A leucine on a helix near the N terminus, set among basic side chains, lay at the center of this site on the XRE family transcriptional regulator from Ammonifex degensii. The binder was a nanobody, numbered here sequentially rather than by an antibody scheme. Every structure and binding effect below was computed, and none was measured.

Target sequence: MKLTRLKLLRLRRGLTCAEVARKLGYQRTYLSAIENGSVRAGEALRKTLAHFFACGEHELFDESGYARPE

Starting nanobody: QVQLQESGGGLVQAGGSLRLSCAASGRTFGIIMRGWFRQAPGKEREFVAAVLTASGRTYNADSVKGRFTISRDNAKNTVSLQMNSLKPEDTAVYYCAAFKYNPSTDDVDRYWGQGTQVTVSS

Structure prediction before any mutation:
């Protein structure tokens, strides 16, 4: 299991992946795949997550839209 | 599956120190991060400090940086939080947390202790 910056931010908020997915209106399995860097995040999701965690998109995602490693 | 027990809370004057400890038992294999959170009355539980199991890297909330130090003893399955220069705003219930990888969901399960009260008087 690889720890990404996005996963770490979620864990530091004390939230489960299911809780975040519910709050943002996404499927848990989709968010999990994004968070693990397995699936590219589209522009809308990248902006939504950056806003939710109060940080920059480039802190969370590389230029191709994949979650950055910690 | 994972049981967490905090100890070391109490009443202390501002400027004082406390050391919290957290013992983990049960099925602890696969824990990737241990940490401390706190919750003041009427507020959301907030992050305080964490340590990564694999690297030993630590993280602190800005509000406690330079005053609190998280440490671990993997052989004893314990983490500790040394809290120095305590302020009244540090008053809260402090919760030990463990985050364990669950391969069935490809996600992380979260475990909490019962909490220990820390009260800092002026």
């Amino acid at each position: 299991m690889k720890l990404t910056r996005l996963k770490l931010l979620r864990l530091r908020r004390g939230l489960t992946c299911a809780e975040v997915a519910r709050k943002l209106g996404y499927q848990r399995t989709y968010l999990s795949a994004i968070e693990n860097g397995s699936v590219r995040a589209g522009e809308a999701l990248r902006k939504t997550l950056a806003h939710f965690f109060a940080c920059g998109e480039h802190e969370l995602f590389d230029e191709s839209g994949y979650a950055r490693p910690e | 599956q994972v049981q967490l027990q905090e100890s070391g809370g109490g009443l202390v004057q501002a400027g004082g120190s406390l050391r919290l400890s957290c013992a983990a038992s049960g099925r602890t294999f696969g824990i990737i991060m241990r940490g401390w959170f706190r919750q003041a009355p009427g507020k959301e539980r907030e992050f305080v400090a964490a340590v990564l199991t694999a690297s030993g890297r630590t993280y602190n909330a800005d509000s406690v940086k330079g005053r609190f130090t998280i440490s671990r003893d993997n052989a004893k399955n314990t983490v500790s939080l040394q809290m120095n220069s305590l302020k009244p705003e540090d008053t809260a219930v402090y919760y030990c947390a463990a985050f364990k990888y669950n391969p069935s969901t490809d996600d992380v399960d979260r475990y909490w202790g019962q909490g220990t009260q820390v009260t800092v008087s002026s």

At the start, that leucine, target L11, was covered by binder M33, F99 and V108. CDR2 met target L3, L8 and E70, while framework F37 and F47 rested on target G14 and R12. Each mutant was made from the current lead, initially this starting nanobody.

L52E replaced a CDR2 leucine that lay against target L3. The mutant underperformed in silico and was dropped. It had no reliable pose, but a carboxylate was probably a poor partner for a nonpolar side chain.

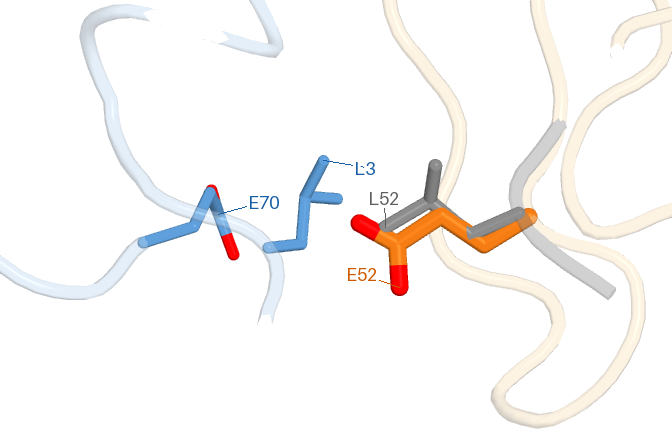
L52E laid onto the earlier pose near target L3 and E70, with the old side chain gray, the new one orange and target residues blue. These views use one predicted model apiece and draw its polar contacts as dashes; the description keeps to bonds found in a majority of the models.

R57K changed the CDR2 arginine that formed a salt bridge with target E70. It ranked about the same, so arginine stayed. Lysine made the same bridge, suggesting that either cation could serve.

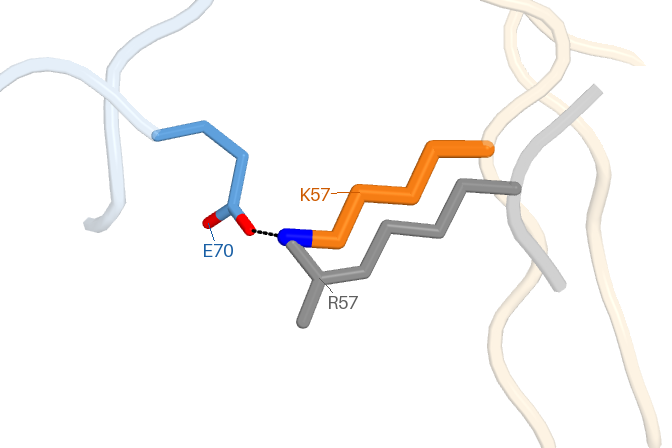
R57K beside target E70.

L52M+D106L+V108L altered the leucine on target L3, a CDR3 aspartate hydrogen-bonded to target S32 and N36, and the valine on target L11. By the model, this mutant was less likely to bind, and it was discarded. It could not be placed with confidence, leaving the cause unresolved.

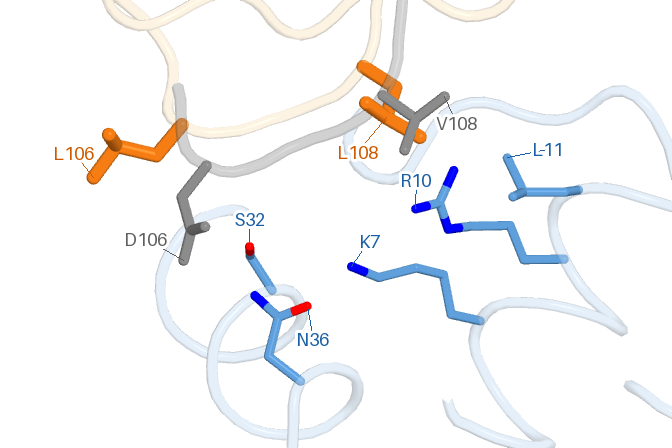
V108L and D106L near target K7, R10, L11, S32 and N36.

In Y59R+D106L+D107W, the old CDR2 tyrosine had touched target L8 and hydrogen-bonded to target E70. Binder D106 had bonded to target S32 and N36, and D107 had paired with target R10. The mutant ranked far worse and was rejected. No dependable pose emerged, though losing both a nonpolar contact and acidic groups beside a basic surface plausibly hurt.

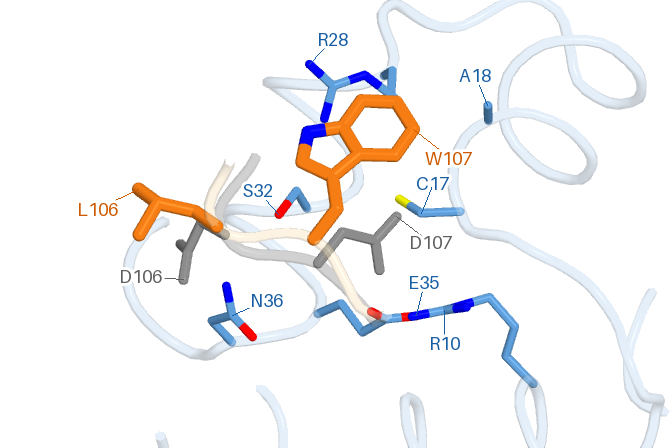
D107W and D106L laid onto the earlier pose near target R10, R28, S32 and N36.

R110I exchanged a CDR3 arginine that hydrogen-bonded to the backbone of target G14. It outperformed the starting design in silico and became the current lead. Isoleucine settled along target G14, L15 and T16, and close packing on this loop apparently outweighed the lost hydrogen bond.

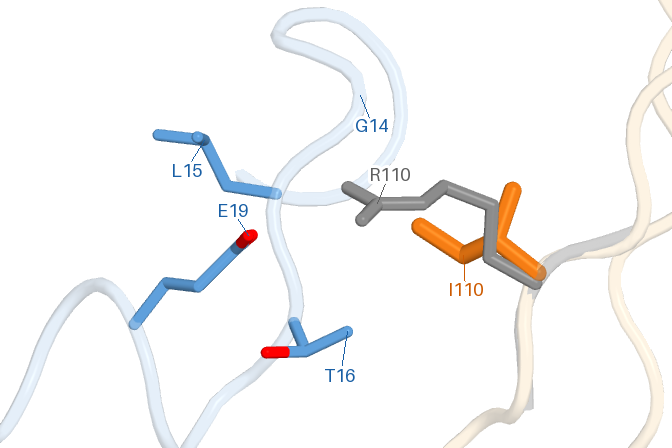
R110I with target G14, L15, T16 and E19.

T105D+D107E+V108I also fell in CDR3. Binder T105 had a backbone hydrogen bond to target R28, and V108 touched target L11. Binder D107 engaged target R10 and C17 but sat near the like charge of target E35. Superior by the score, this mutant took over as the current lead. D105 kept the backbone bond, E107 hydrogen-bonded to the backbone of target C17 and A18, and I108 reached target M1 and K7 as well as L11. Fuller packing and less repulsion may both have helped.

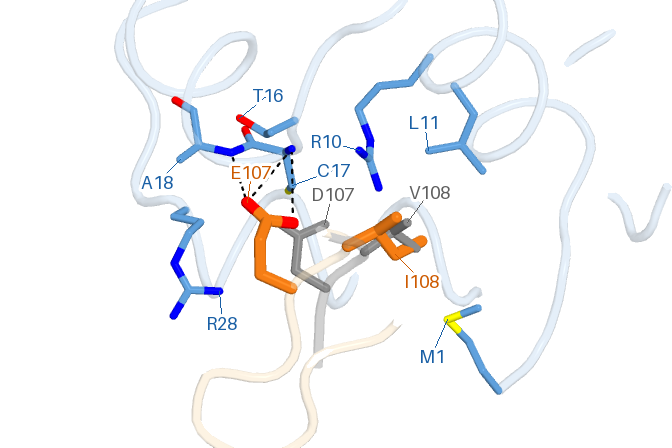
D107E and V108I among target M1, R10, L11, C17, A18 and R28.

S55T+S104R+D106R replaced two serines without steady target contacts and an aspartate that now only grazed target R28 and S32. The ranking hardly moved, and the edits were not kept. The new side chains made little or no contact, which may explain the indifference, although binder E107 shifted from target C17 to R28.

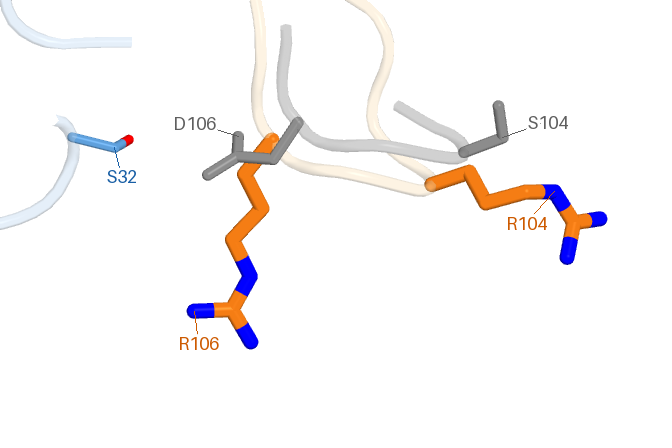
D106R and S104R with target S32.

I108N put a polar amide in place of the isoleucine spanning target M1, K7 and L11. It was inferior by the score, and isoleucine remained. Asparagine found no steady partner, and neighboring CDR3 contacts rearranged. The likely cost was lost nonpolar packing around target L11.

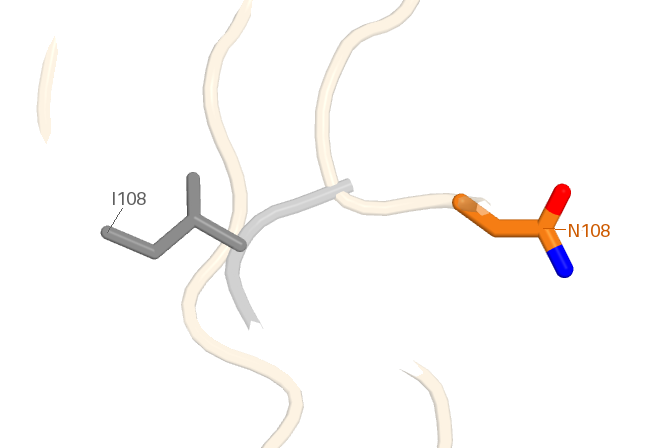
I108N, with the old binder laid onto the new pose.

L52V+F99A+Y101R changed residues resting on target L3, L11 and M1, respectively. The mutant underperformed heavily in silico and was set aside. Each replacement still touched the same partner, so those pairings did not explain the drop. Smaller or charged side chains may have covered the nonpolar patch less well.

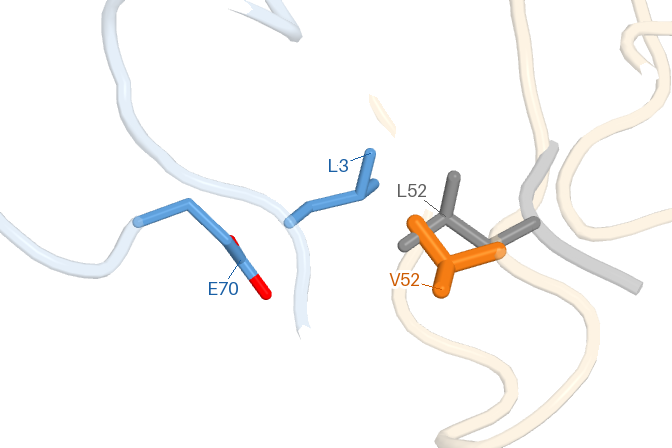
L52V near target L3 and E70.

Y59L+F99E+D106T edited the tyrosine on target L8 and E70, the phenylalanine on target L11, and the aspartate skimming target R28 and S32. The model judged it far less likely to bind, so the current lead stood. Its pose was uncertain. A charge against target L11 was a plausible liability, but that edit was not isolated.

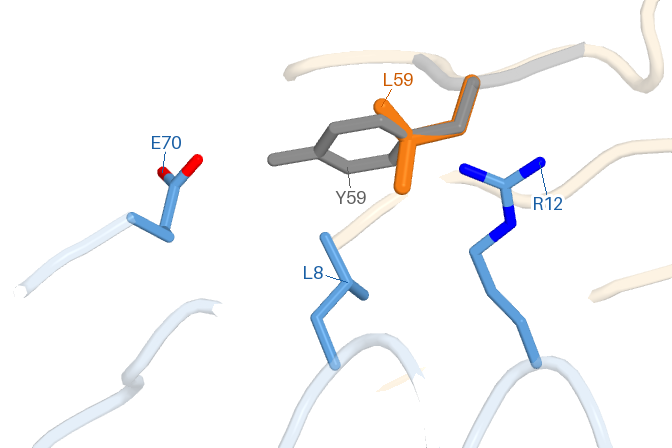
Y59L laid onto the earlier pose near target L8, R12 and E70.

I108Y brought an aromatic ring to the position contacting target M1, K7 and L11. It ranked far worse and went no further. Tyrosine retained only target L11, and binder I110 came away from target L15 and T16. The ring was probably too bulky to fit without displacing its neighbors.

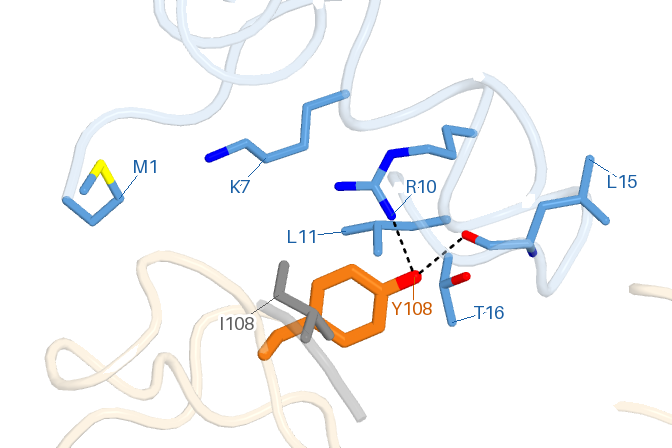
I108Y among target M1, K7, R10, L11, L15 and T16.

F99S+Y101D+D106Y replaced the aromatics on target L11 and M1, along with the aspartate brushing target R28 and S32. The result was far inferior by the score and was not retained. S99 still met target L11, but D101 only grazed target M1 and K7, and Y106 had no steady contact. Binder I110 also left target L15 and T16. Loss of aromatic cover seemed the likeliest cause.

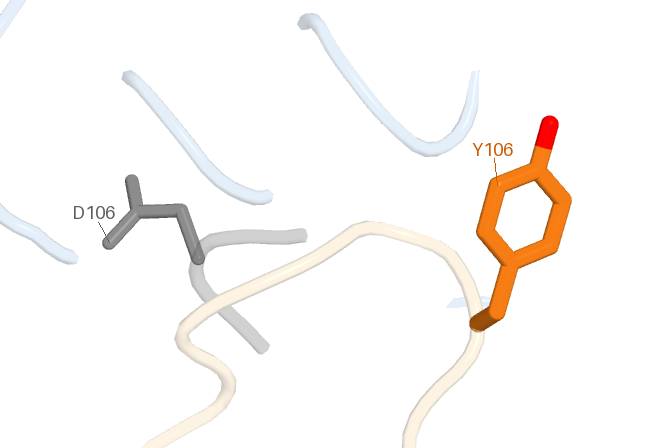
D106Y, with the old binder laid onto the new pose.

E107D+I108V+I110R restored starting residues where the current lead touched target C17 and A18, the patch around target L11, and the target loop from G14 to T16. This mutant underperformed in silico and was abandoned. D107 regained target R10 but again sat near target E35, and V108 reached only target L11. R110 bonded to target G14 and E19. The added salt bridges apparently did not repay the lost packing and renewed repulsion.

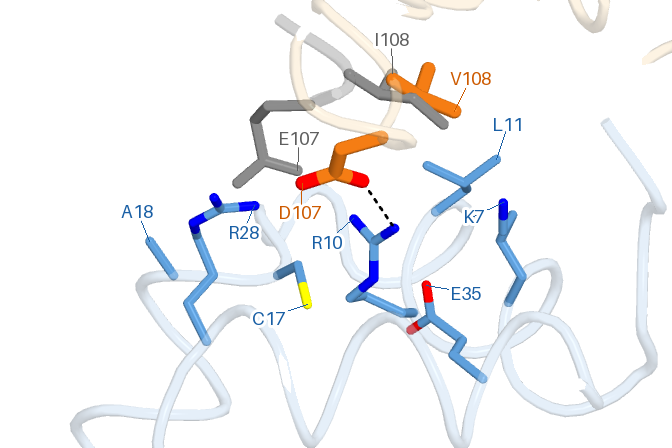
E107D and I108V with target K7, R10, L11, C17, A18 and E35.

G30N+R34M+D106G changed two CDR1 residues lacking steady target contacts and the aspartate at the edge of target R28 and S32. By the model it was more likely to bind, and it became the current lead. None of the new residues held a steady contact, but binder E107 left target C17 to form a salt bridge with target R28 and a hydrogen bond with target S32. Glycine may have let the loop relax. However, a similar shift had brought no gain with S55T+S104R+D106R, so the contacts did not fully explain this result.

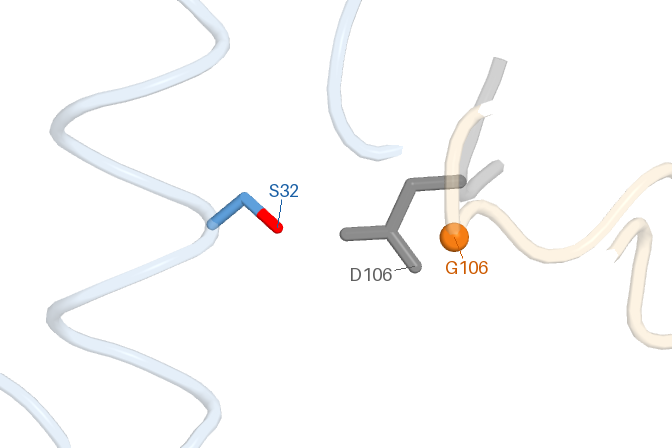
D106G near target S32.

D105T+E107D+I108V reverted an aspartate lightly touching target R28, the glutamate on target R28 and S32, and the isoleucine on target M1, K7 and L11. It ranked worse, leaving the current lead in place. T105 remained marginal, D107 returned to target R10 beside target E35, and V108 touched only target L11. The shorter side chains at 107 and 108 probably lacked reach, though their effects were not separated.

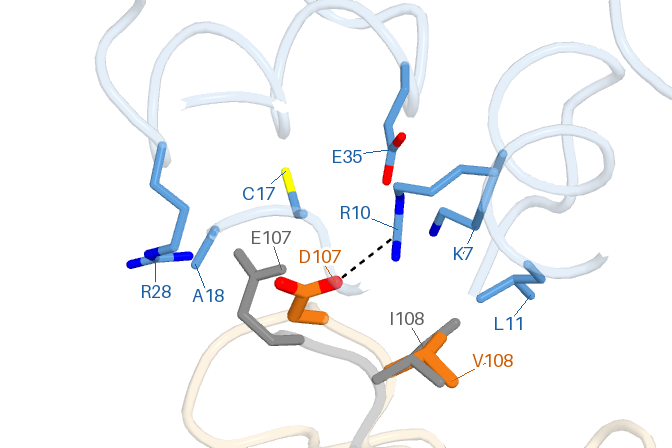
E107D and I108V near target K7, R10, L11, R28 and E35.

Y59N replaced the tyrosine that lay on target L8 and hydrogen-bonded to target E70. By the score it was inferior by a wide margin, and it was dropped. Asparagine only brushed target L8 and R12, and was presumably too short and polar to cover the leucine.

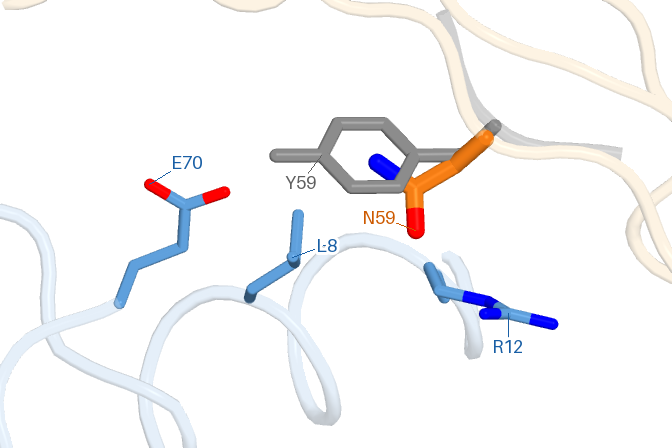
Y59N with target L8, R12 and E70.

Y59M put methionine at that same contact with target L8 and E70. It performed on a par with the current lead in silico, and tyrosine was kept. Methionine packed against target L8 without the hydrogen bond, suggesting that nonpolar contact was what mattered here.

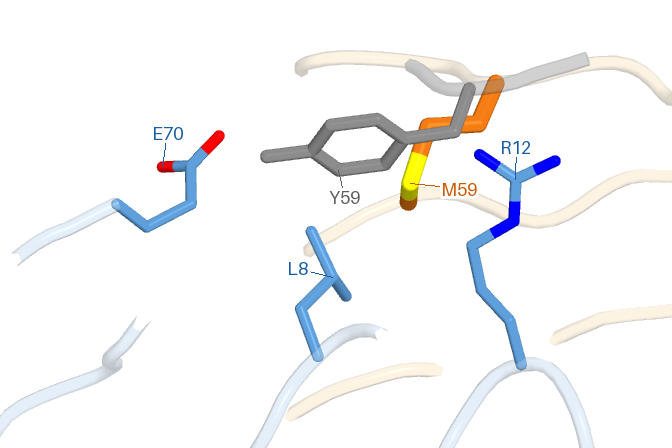
Y59M with target L8, R12 and E70.

The best design overall carried G30N+R34M+T105D+D106G+D107E+V108I+R110I. It ranked far better than the start, and its interface was predicted with moderate confidence.

Final nanobody: QVQLQESGGGLVQAGGSLRLSCAASGRTFNIIMMGWFRQAPGKEREFVAAVLTASGRTYNADSVKGRFTISRDNAKNTVSLQMNSLKPEDTAVYYCAAFKYNPSDGEIDIYWGQGTQVTVSS

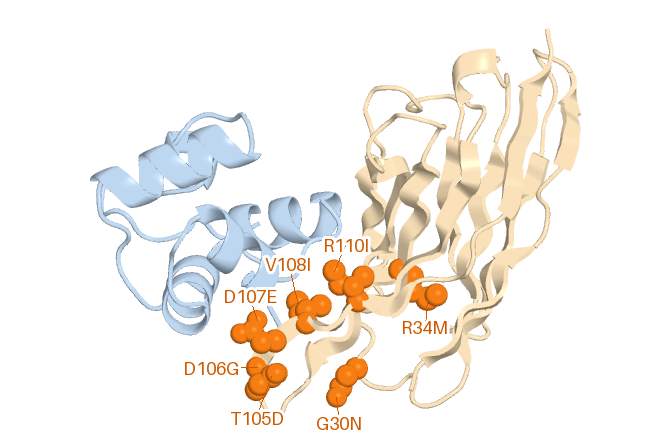
The final complex, with the target pale blue, the binder pale orange and side chains that differ from the start as orange spheres.

The predictions favored well-fitted nonpolar cover over target M1, L3, L8 and L11. On the binder, that meant isoleucine at 108, tyrosine or methionine at 59, leucine at 52 and probably aromatics at 99 and 101, which were only edited in combinations. Binder I32, M33 and the framework contacts completed the surface but went untested. Isoleucine at binder 110 suited the target loop from G14 to T16. At the rim, the preferred design had glutamate at binder 107 reaching target R28 and S32, and a cation at binder 57 facing target E70, while binder 106 needed no side chain. The predictions argued against a negative charge at binder 52, a short polar residue at 59 or 108, a bulky ring at 108, and removing both aromatics at 99 and 101.